# Side-chain swaps in a minibinder modelled against an SMI1-KNR4 protein

## The starting interface

The starting design was a helical minibinder of 91 residues, modelled lying with its first two helices against an SMI1-KNR4 cell-wall protein from Flavobacteriales, or possibly one domain of it.

Target sequence: MNIEYLLQTKENPSLNGFINKGFSLDKIKKIEQTFNAGKEFPKAFREFLFLAGDFNNWGFDDIEGIVELQQYAKEDLEMAGQKITKPFFAFSVLDSIYNIILLDEVGSDPKVYLLMPFLAQEGSQPLLKANNWNFSELINESIRRIKNNIPF

Starting design: RRRRRRRRRSERRFLRWLIRQIAKFIENQPGASAAQIKAFLKNTVRVEIDFHHVDPRSVLKIADKLLAFLTDRAGQSPAAIIAELQDFLRR

The two are predicted to dock like this:
């Protein structure tokens, strides 16, 4: 696969003893069949799966964890009485707040959004809000922080 | 009651995720020291907090418990640590 967006991931295959592990193109196509109706994911996310989808050195879930997140998001939306009409794919979660990409947005390096079912139910936040990162920027910043041991 | 249940669900998902990441780190780096595992945890937790715009206090409490777990087991082999983490996940 030609790498255009996740060059920092390609150039840092090993950080702090963590070695990235990606998927074959055949496996990525199977994931796309299941979650994107056979359409390709945005190029930057395909690069993530290829370089680091099975294991990554910046702390995202592996793809088994990411697959679970889709079900968790559906459960949380249902429990919160919230509905989303845009096709999305979640790739991380904390405190029932999800980082997602929208699968119907044009662009190879998608914007990252926060999906917040329970905060929306409470009225304190919208259901969907821009996270101020695109996908490659979020990955690059994760790598930068790990390389520099930036504390909490 | 629903808020407590949602909070417990979220904390259990986060703890499970952290334990899975530690187990994968140890499998990836069998010679890892406790200090390396702690550094990984700190960075991973920090990334998750910042990118989800979450109040860190409750999340850091869970992470501190896992750091204490690793400190108590600093002399154990990586295989023993993995087995304990996998057993903890099954509970």
């Amino acid at each position: 696969m030609n790498i255009e967006y996740l060059l920092q991931t390609k150039e840092n295959p090993s950080l702090n003893g963590f070695i990235n592990k990606g998927f074959s193109l055949d496996k990525i196509k199977k994931i796309e069949q299941t979650f994107n109706a056979g359409k390709e994911f945005p190029k930057a996310f395909r690069e993530f799966l290829f370089l680091a989808g099975d294991f990554n050195n910046w702390g995202f879930d592996d793809i088994e964890g990411i697959v679970e997140l889709q079900q968790y998001a559906k459960e949380d939306l249902e429990m919160a009485g919230q509905k989303i009409t845009k096709p999305f794919f979640a790739f991380s979660v904390l405190d029932s707040i999800y980082n997602i990409i929208l699968l119907d947005e044009v662009g190879s390096d998608p914007k990252v959004y926060l999906l917040m079912p329970f905060l929306a139910q409470e009225g304190s936040q919208p259901l969907l809000k821009a996270n101020n990162w695109n996908f490659s920027e979020l990955i690059n910043e994760s790598i930068r922080r790990i390389k520099n041991n930036i504390p909490f | 009651r629903r808020r407590r249940r949602r909070r417990r669900r979220s904390e259990r998902r986060f703890l499970r995720w952290l334990i899975r990441q530690i187990a994968k780190f140890i499998e990836n780096q069998p010679g890892a020291s406790a200090a390396q595992i702690k550094a990984f945890l700190k960075n991973t937790v920090r990334v998750e907090i910042d990118f989800h715009h979450v109040d860190p206090r409750s999340v850091l409490k869970i992470a501190d418990k896992l750091l204490a777990f690793l400190t108590d087991r600093a002399g154990q082999s990586p295989a023993a640590i993995i087995a304990e983490l996998q057993d903890f996940l099954r509970r």

Helix 1 ran along an acidic face, where the binder's R9 and R13 paired with target E75 and D76, R20 with E68, and K24 with D62. The binder's F25 and F40 rested on target F18. At the end of helix 2, binder F51 lay among target W133, L138, E141, S142 and R145, while its neighbour H52 hydrogen-bonded to target S92 and N99. Binder F14, I49, V54 and V59 gathered around target L94.

All structures here were computed, so every effect on binding is a prediction rather than a measurement. Each trial applied several swaps to the running best and was compared with it. Swapped residues always belong to the binder, and the partners they contact belong to the target.

## The tip of helix 2 and the length of helix 1

Trial 1, F51->E/V59->L/L60->M, ranked far lower than the starting design. The variant could not be placed reliably on the target, so its contacts are unknown. Glutamate plausibly suited the largely nonpolar site at W133 and L138 poorly, being charged and lying near target E141. The milder swaps in helix 3, where V59 had touched L94 and L60 had only grazed F152, could not be excluded as causes.

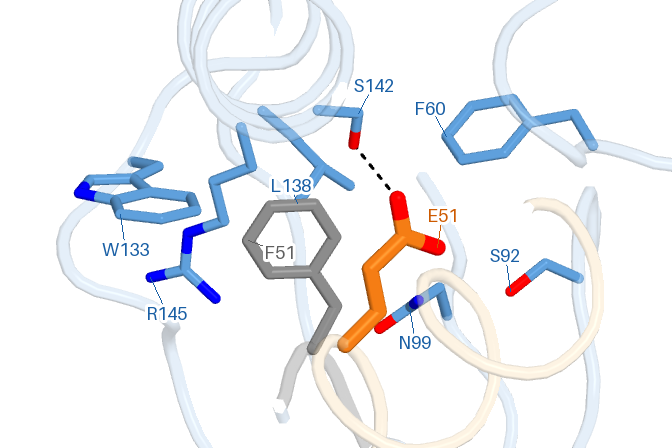
F51->E beside target W133, L138 and R145, with the old side chain gray, the new one orange and target residues blue. The close-ups each come from a single predicted structure, whose polar contacts are dashed; the description keeps to bonds found in a majority of the models.

With S10->Q/Q21->I, trial 2 was expected to be a much stronger binder and became the running best. Serine had hydrogen-bonded to D95; the longer glutamine lay against D95 and S96 and bonded to S96. Position 21 only brushed G59, F60 and D61 before and after, although isoleucine offered a less polar surface. Binder R20 also gained a salt bridge to D61. Either swap, or both, could have produced the gain.

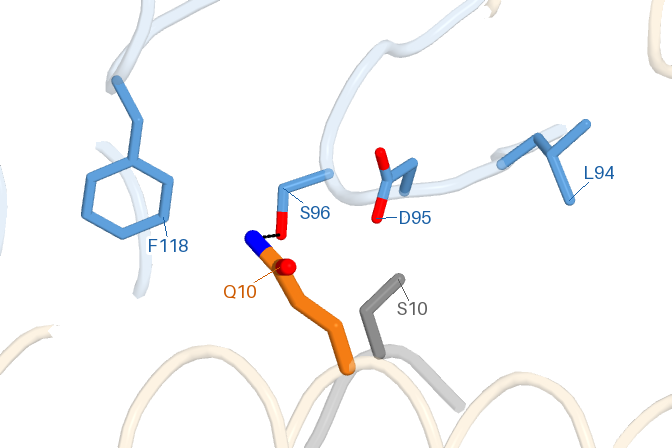
S10->Q near target L94, D95, S96 and F118.

Trial 3 introduced R13->Q/R46->I and ranked far lower. R13 had lain on Y72 and formed salt bridges with E75 and D76, whereas the neutral glutamine turned toward V93, S96 and Y98. Isoleucine at 46 kept the contact with F152 and added P151. The likelier cost was the lost charge pairing, for which new hydrogen bonds apparently did not compensate.

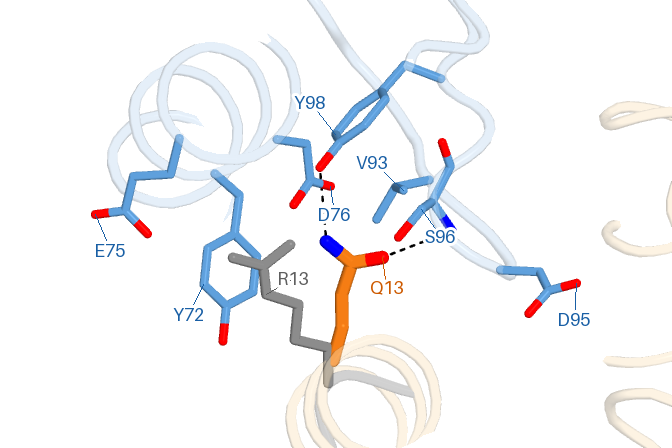
R13->Q among target Y72, E75, D76, S96 and Y98.

The swaps of trial 4, R7->K/D50->Y/F51->I, left the ranking about the same and were not kept. Lysine lost the salt bridge that R7 had made to D95. Tyrosine at 50 traded a salt bridge with R145 for packing against W133, E141 and R145. Isoleucine at 51 retained W133, L138 and the backbone hydrogen bonds to N99 and N131, suggesting that the site did not require an aromatic ring.

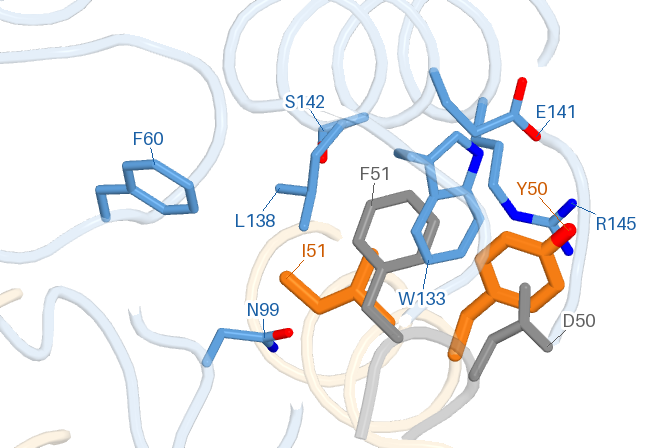
F51->I and D50->Y near target W133, L138, E141 and R145.

## The F18 patch and the surface around G59

Trial 5 combined F25->A/V47->K/D50->Y and was expected to be a stronger binder, so all three swaps were carried forward. Alanine still touched F18 but gave up F55 and N57, while binder I37 and F40 gained contacts with F18. Valine at 47 had touched S142 and R145; the longer lysine stretched across W58, G59, S142 and F152 and hydrogen-bonded to the G59 backbone. Y50 lay on W133, R145 and F152 and bonded to R145. Broader coverage by helix 2 may explain the gain, although D50->Y had brought no net benefit in its earlier combination.

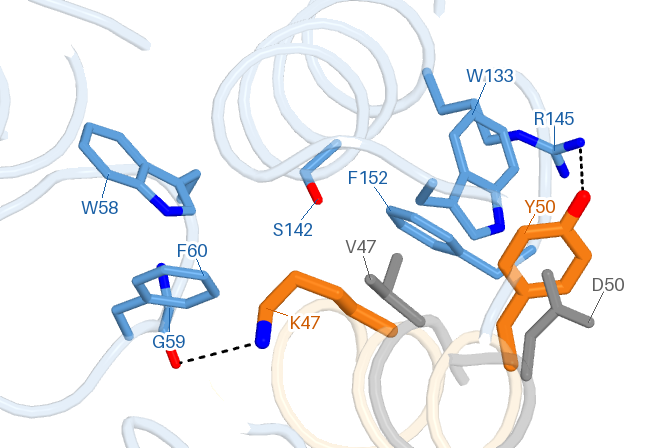
V47->K and D50->Y near target W58, G59, W133, R145 and F152.

For R20->M/A25->D in trial 6, the prediction was a much weaker binder. No dependable model of the complex emerged, so any explanation rests on the previous contacts. Methionine could not replace the salt bridges from R20 to D61, D62 and E68, and aspartate would have put a charge against the ring of F18. Either could have been damaging.

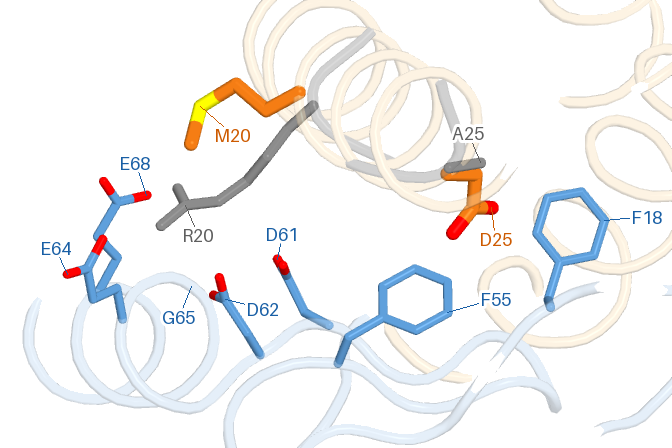
R20->M and A25->D, laid onto the earlier design's pose, near target F18, F55, D61, D62 and E68.

Trial 7, E48->W/V59->Q, ranked lower. Glutamate at 48 had hardly engaged the target, whereas tryptophan pressed against F60 and S92. Glutamine at 59 stayed on L94 and added a hydrogen bond to D95. These additions did not explain the decline. Binder H52, however, lost its packing on N99 and its bond to the I97 backbone, so the swaps may have disturbed a neighbouring contact.

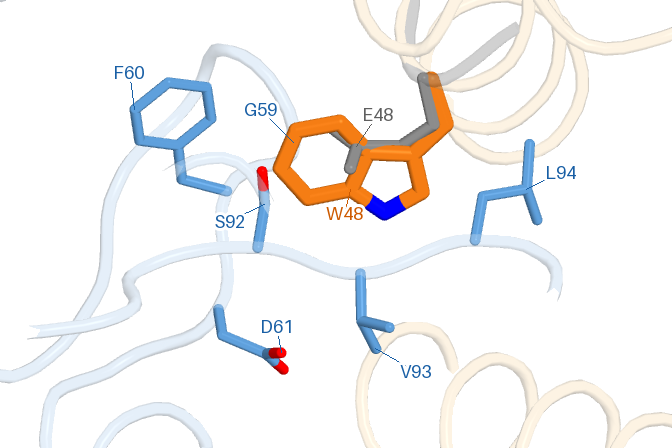
E48->W near target G59, F60, S92 and L94.

## The rims of the interface

R9->L/Q36->N/Y50->E ranked about level with the running best in trial 8 and was set aside. Leucine at 9 drew back from M79, while asparagine at 36, replacing a glutamine with little contact, touched F18 and bonded to the N16 backbone. Glutamate at 50 exchanged the aromatic packing for a salt bridge with R145. That target arginine thus seemed to accept either an acid or a ring.

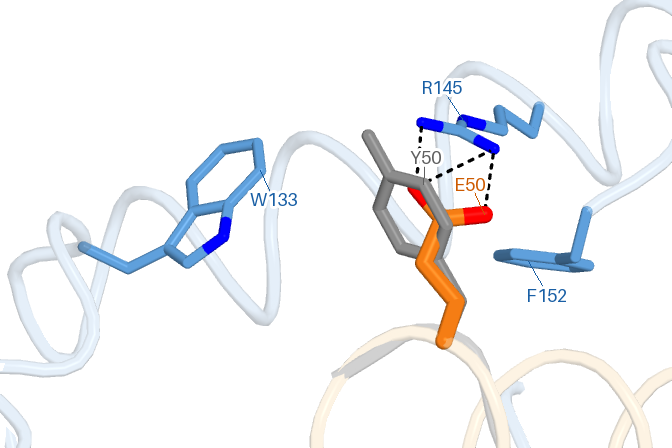
Y50->E near target W133, R145 and F152.

Trial 9 tested A32->L/F40->Y, with no clear change in rank. Leucine in the loop after helix 1 reached G17 and F18, where alanine had only skimmed F18. Tyrosine kept the packing of F40 on F18, F55 and N57, and added G59 and a hydrogen bond to the N56 backbone. Binder Q29 and I37 meanwhile left F18, so the patch may simply have been shared out differently.

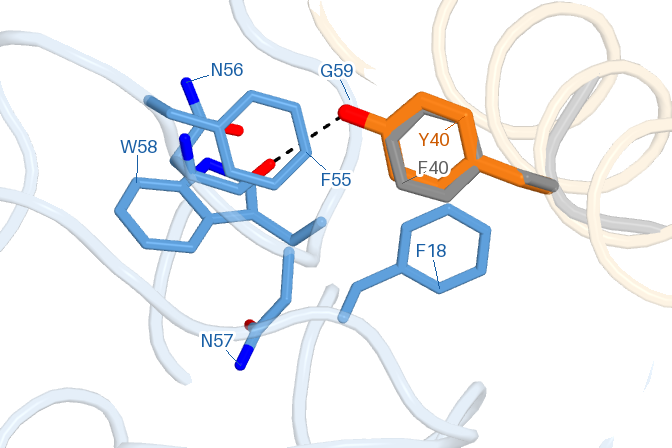
F40->Y near target F18, F55, N56, N57 and G59.

In trial 10, R6->L/F40->Y also ranked about the same. Leucine stayed on F118 near the start of helix 1 but could not make the hydrogen bond from R6 to Q121. Tyrosine again bonded to the N56 backbone. Both changes may have been minor, or they may have offset one another.

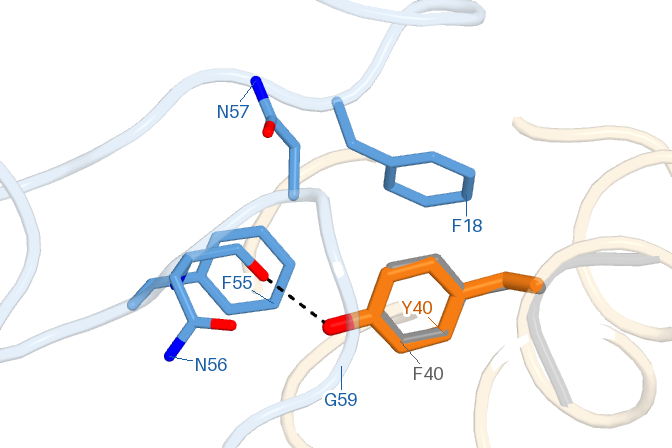
F40->Y beside target F18, F55, N56 and N57.

The R13->K/N28->F variant of trial 11 was expected to be a weaker binder. Lysine kept Y72 and the salt bridge to D76 but lost E75, which binder R9 took up. Phenylalanine at 28 lay on target K21 and F55, giving up the hydrogen bond from asparagine to the I19 backbone. Together with trial 3, this suggested that the broad charged head of arginine suited the paired acids, although the swap at 28 may have contributed.

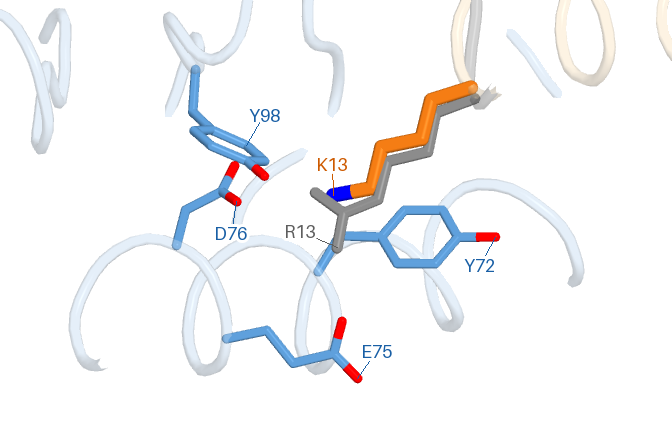
R13->K near target Y72, E75, D76 and Y98.

Q36->V/F40->Y made no appreciable difference to the ranking in trial 12. Valine settled on F18, which glutamine had scarcely reached, and tyrosine repeated its bond to the N56 backbone. F40->Y had now been tolerated with several partners, yet none of those variants was carried forward. Extra contact around F18 appeared to offer little.

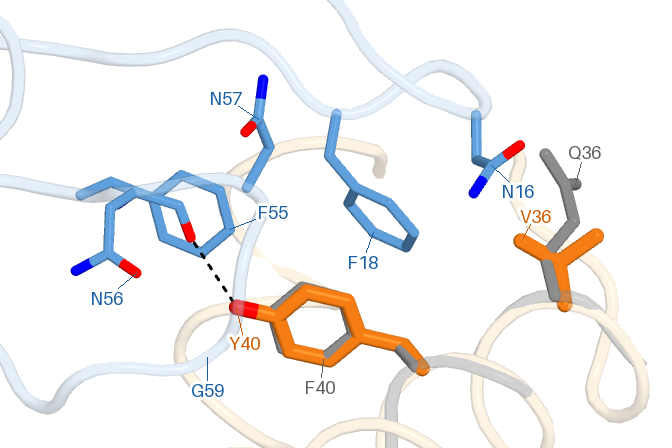
F40->Y and Q36->V near target N16, F18, F55 and N56.

## The central contacts of both helices

Trial 13, R6->Q/K47->L/E48->Y, ranked on a par with the running best and was not adopted. Glutamine at 6 kept F118 and lost Q121. Leucine at 47 retained W58 and S142 but shifted from G59 and F152 toward R145 and I146. The hydrogen bond to the G59 backbone passed to tyrosine at 48, which also covered S92, V93 and L94. One residue may have compensated for the other, and a large ring at 48 was evidently not ruled out.

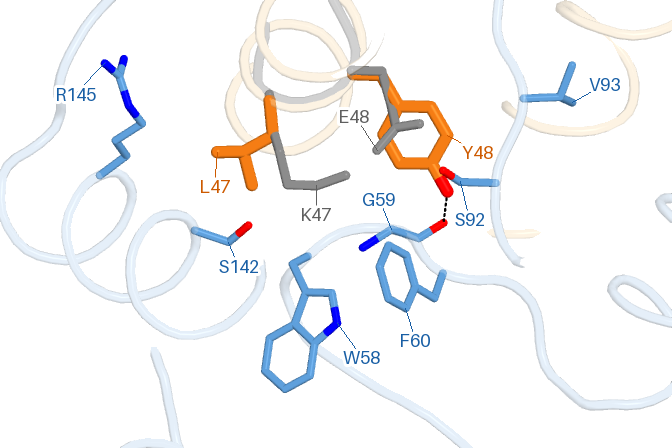
K47->L and E48->Y near target W58, G59, S92 and R145.

With Y50->D/F51->K, trial 14 ranked lower. Aspartate left W133 and restored the original salt bridge to R145. Lysine at 51 kept the backbone hydrogen bonds and L138, but lost W133 and E141 and brought a positive charge close to R145. Because an acid at 50 had been tolerated in trial 8, the charge at 51 was the more probable cause.

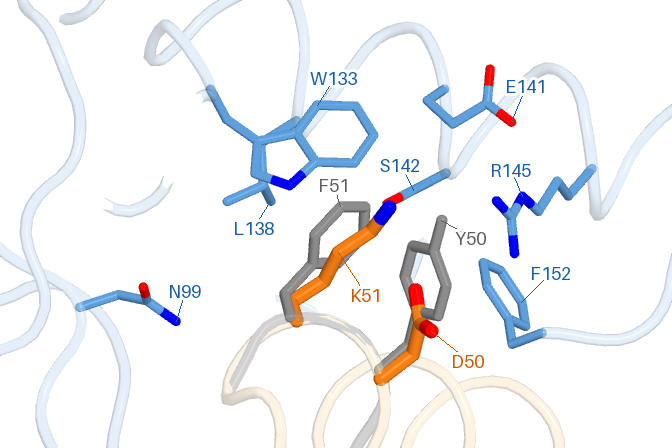
F51->K and Y50->D near target W133, L138, E141 and R145.

Trial 15 made W17->S/F51->I, and the variant was expected to be a stronger binder, replacing the running best. Serine kept a hydrogen bond to D61 without the bulk of tryptophan. Nearby, binder R20 gained contact with G65 and I21 with F60, as if helix 1 had settled closer. Isoleucine at 51 again held W133, L138 and the backbone bonds. Its presence in the level result of trial 4 pointed tentatively to W17->S, but neither swap was tested alone.

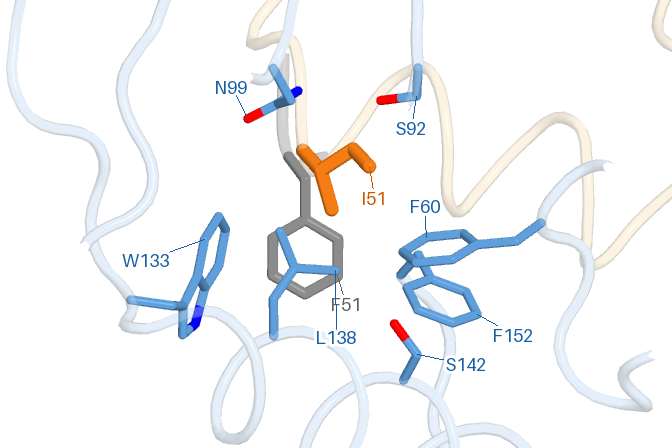
F51->I near target N99, W133, L138 and S142.

R20->H/H52->M/V54->M, in trial 16, was expected to be a weaker binder. The shorter, mostly neutral histidine at 20 lost the salt bridges to D61 and E68 and lay against I63 and E64. Methionine at 52 touched L94, I97, N99 and L114, but made none of the hydrogen bonds that histidine had formed with S92, N99 and the backbone of V93 and I97. Position 54 moved from L94 to I97. Lost polar pairing at either 20 or 52 could account for the decline.

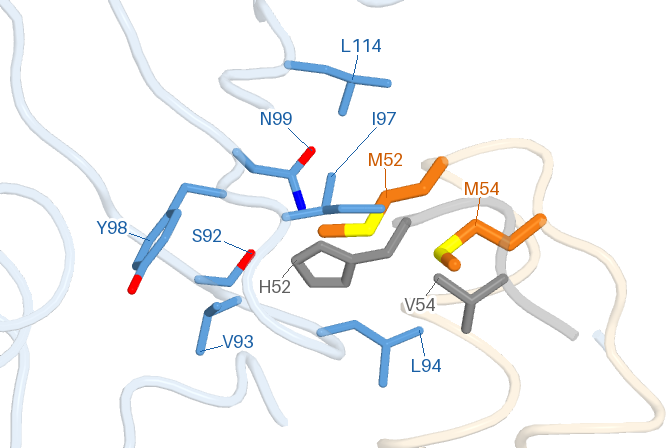
H52->M and V54->M near target S92, V93, L94, I97 and N99.

## The resulting design and the target's preferences

The best design overall came from trial 15 and carried S10->Q/W17->S/Q21->I/F25->A/V47->K/D50->Y/F51->I. It ranked far higher than the starting design, and its interface was predicted with confidence.

Final design: RRRRRRRRRQERRFLRSLIRIIAKAIENQPGASAAQIKAFLKNTVRKEIYIHHVDPRSVLKIADKLLAFLTDRAGQSPAAIIAELQDFLRR

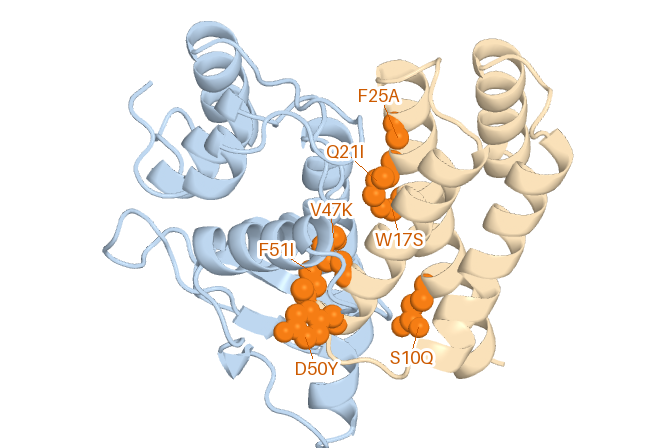
The final complex, with the target pale blue, the binder pale orange and side chains that differ from the start shown as orange spheres.

Since swaps were always made together, the preferences at individual positions remain inferences. Along helix 1, the predictions favored arginine at binder positions 13 and 20, facing target E75 and D76 and target D61 and E68 respectively. They also favored glutamine at 10 against target S96, a small hydrogen-bonding residue at 17 beside target D61, and isoleucine at 21 near target F60. Target F18 was well served by alanine at binder position 25 and an aromatic ring at 40.

On helix 2, the predictions favored a long side chain at 47 reaching target W58, tyrosine or an acid at 50 beside target R145, and a nonpolar residue at 51 against target W133 and L138. Histidine at 52 supplied hydrogen bonds to the target strands, with the binder's valines at 54 and 59 covering target L94. The changes to avoid, on these predictions, were a charge at 51, an acid at 25, and replacement of R13, R20 or H52. Added contact at the rims, around binder positions 32, 36 and 40, brought no clear predicted gain.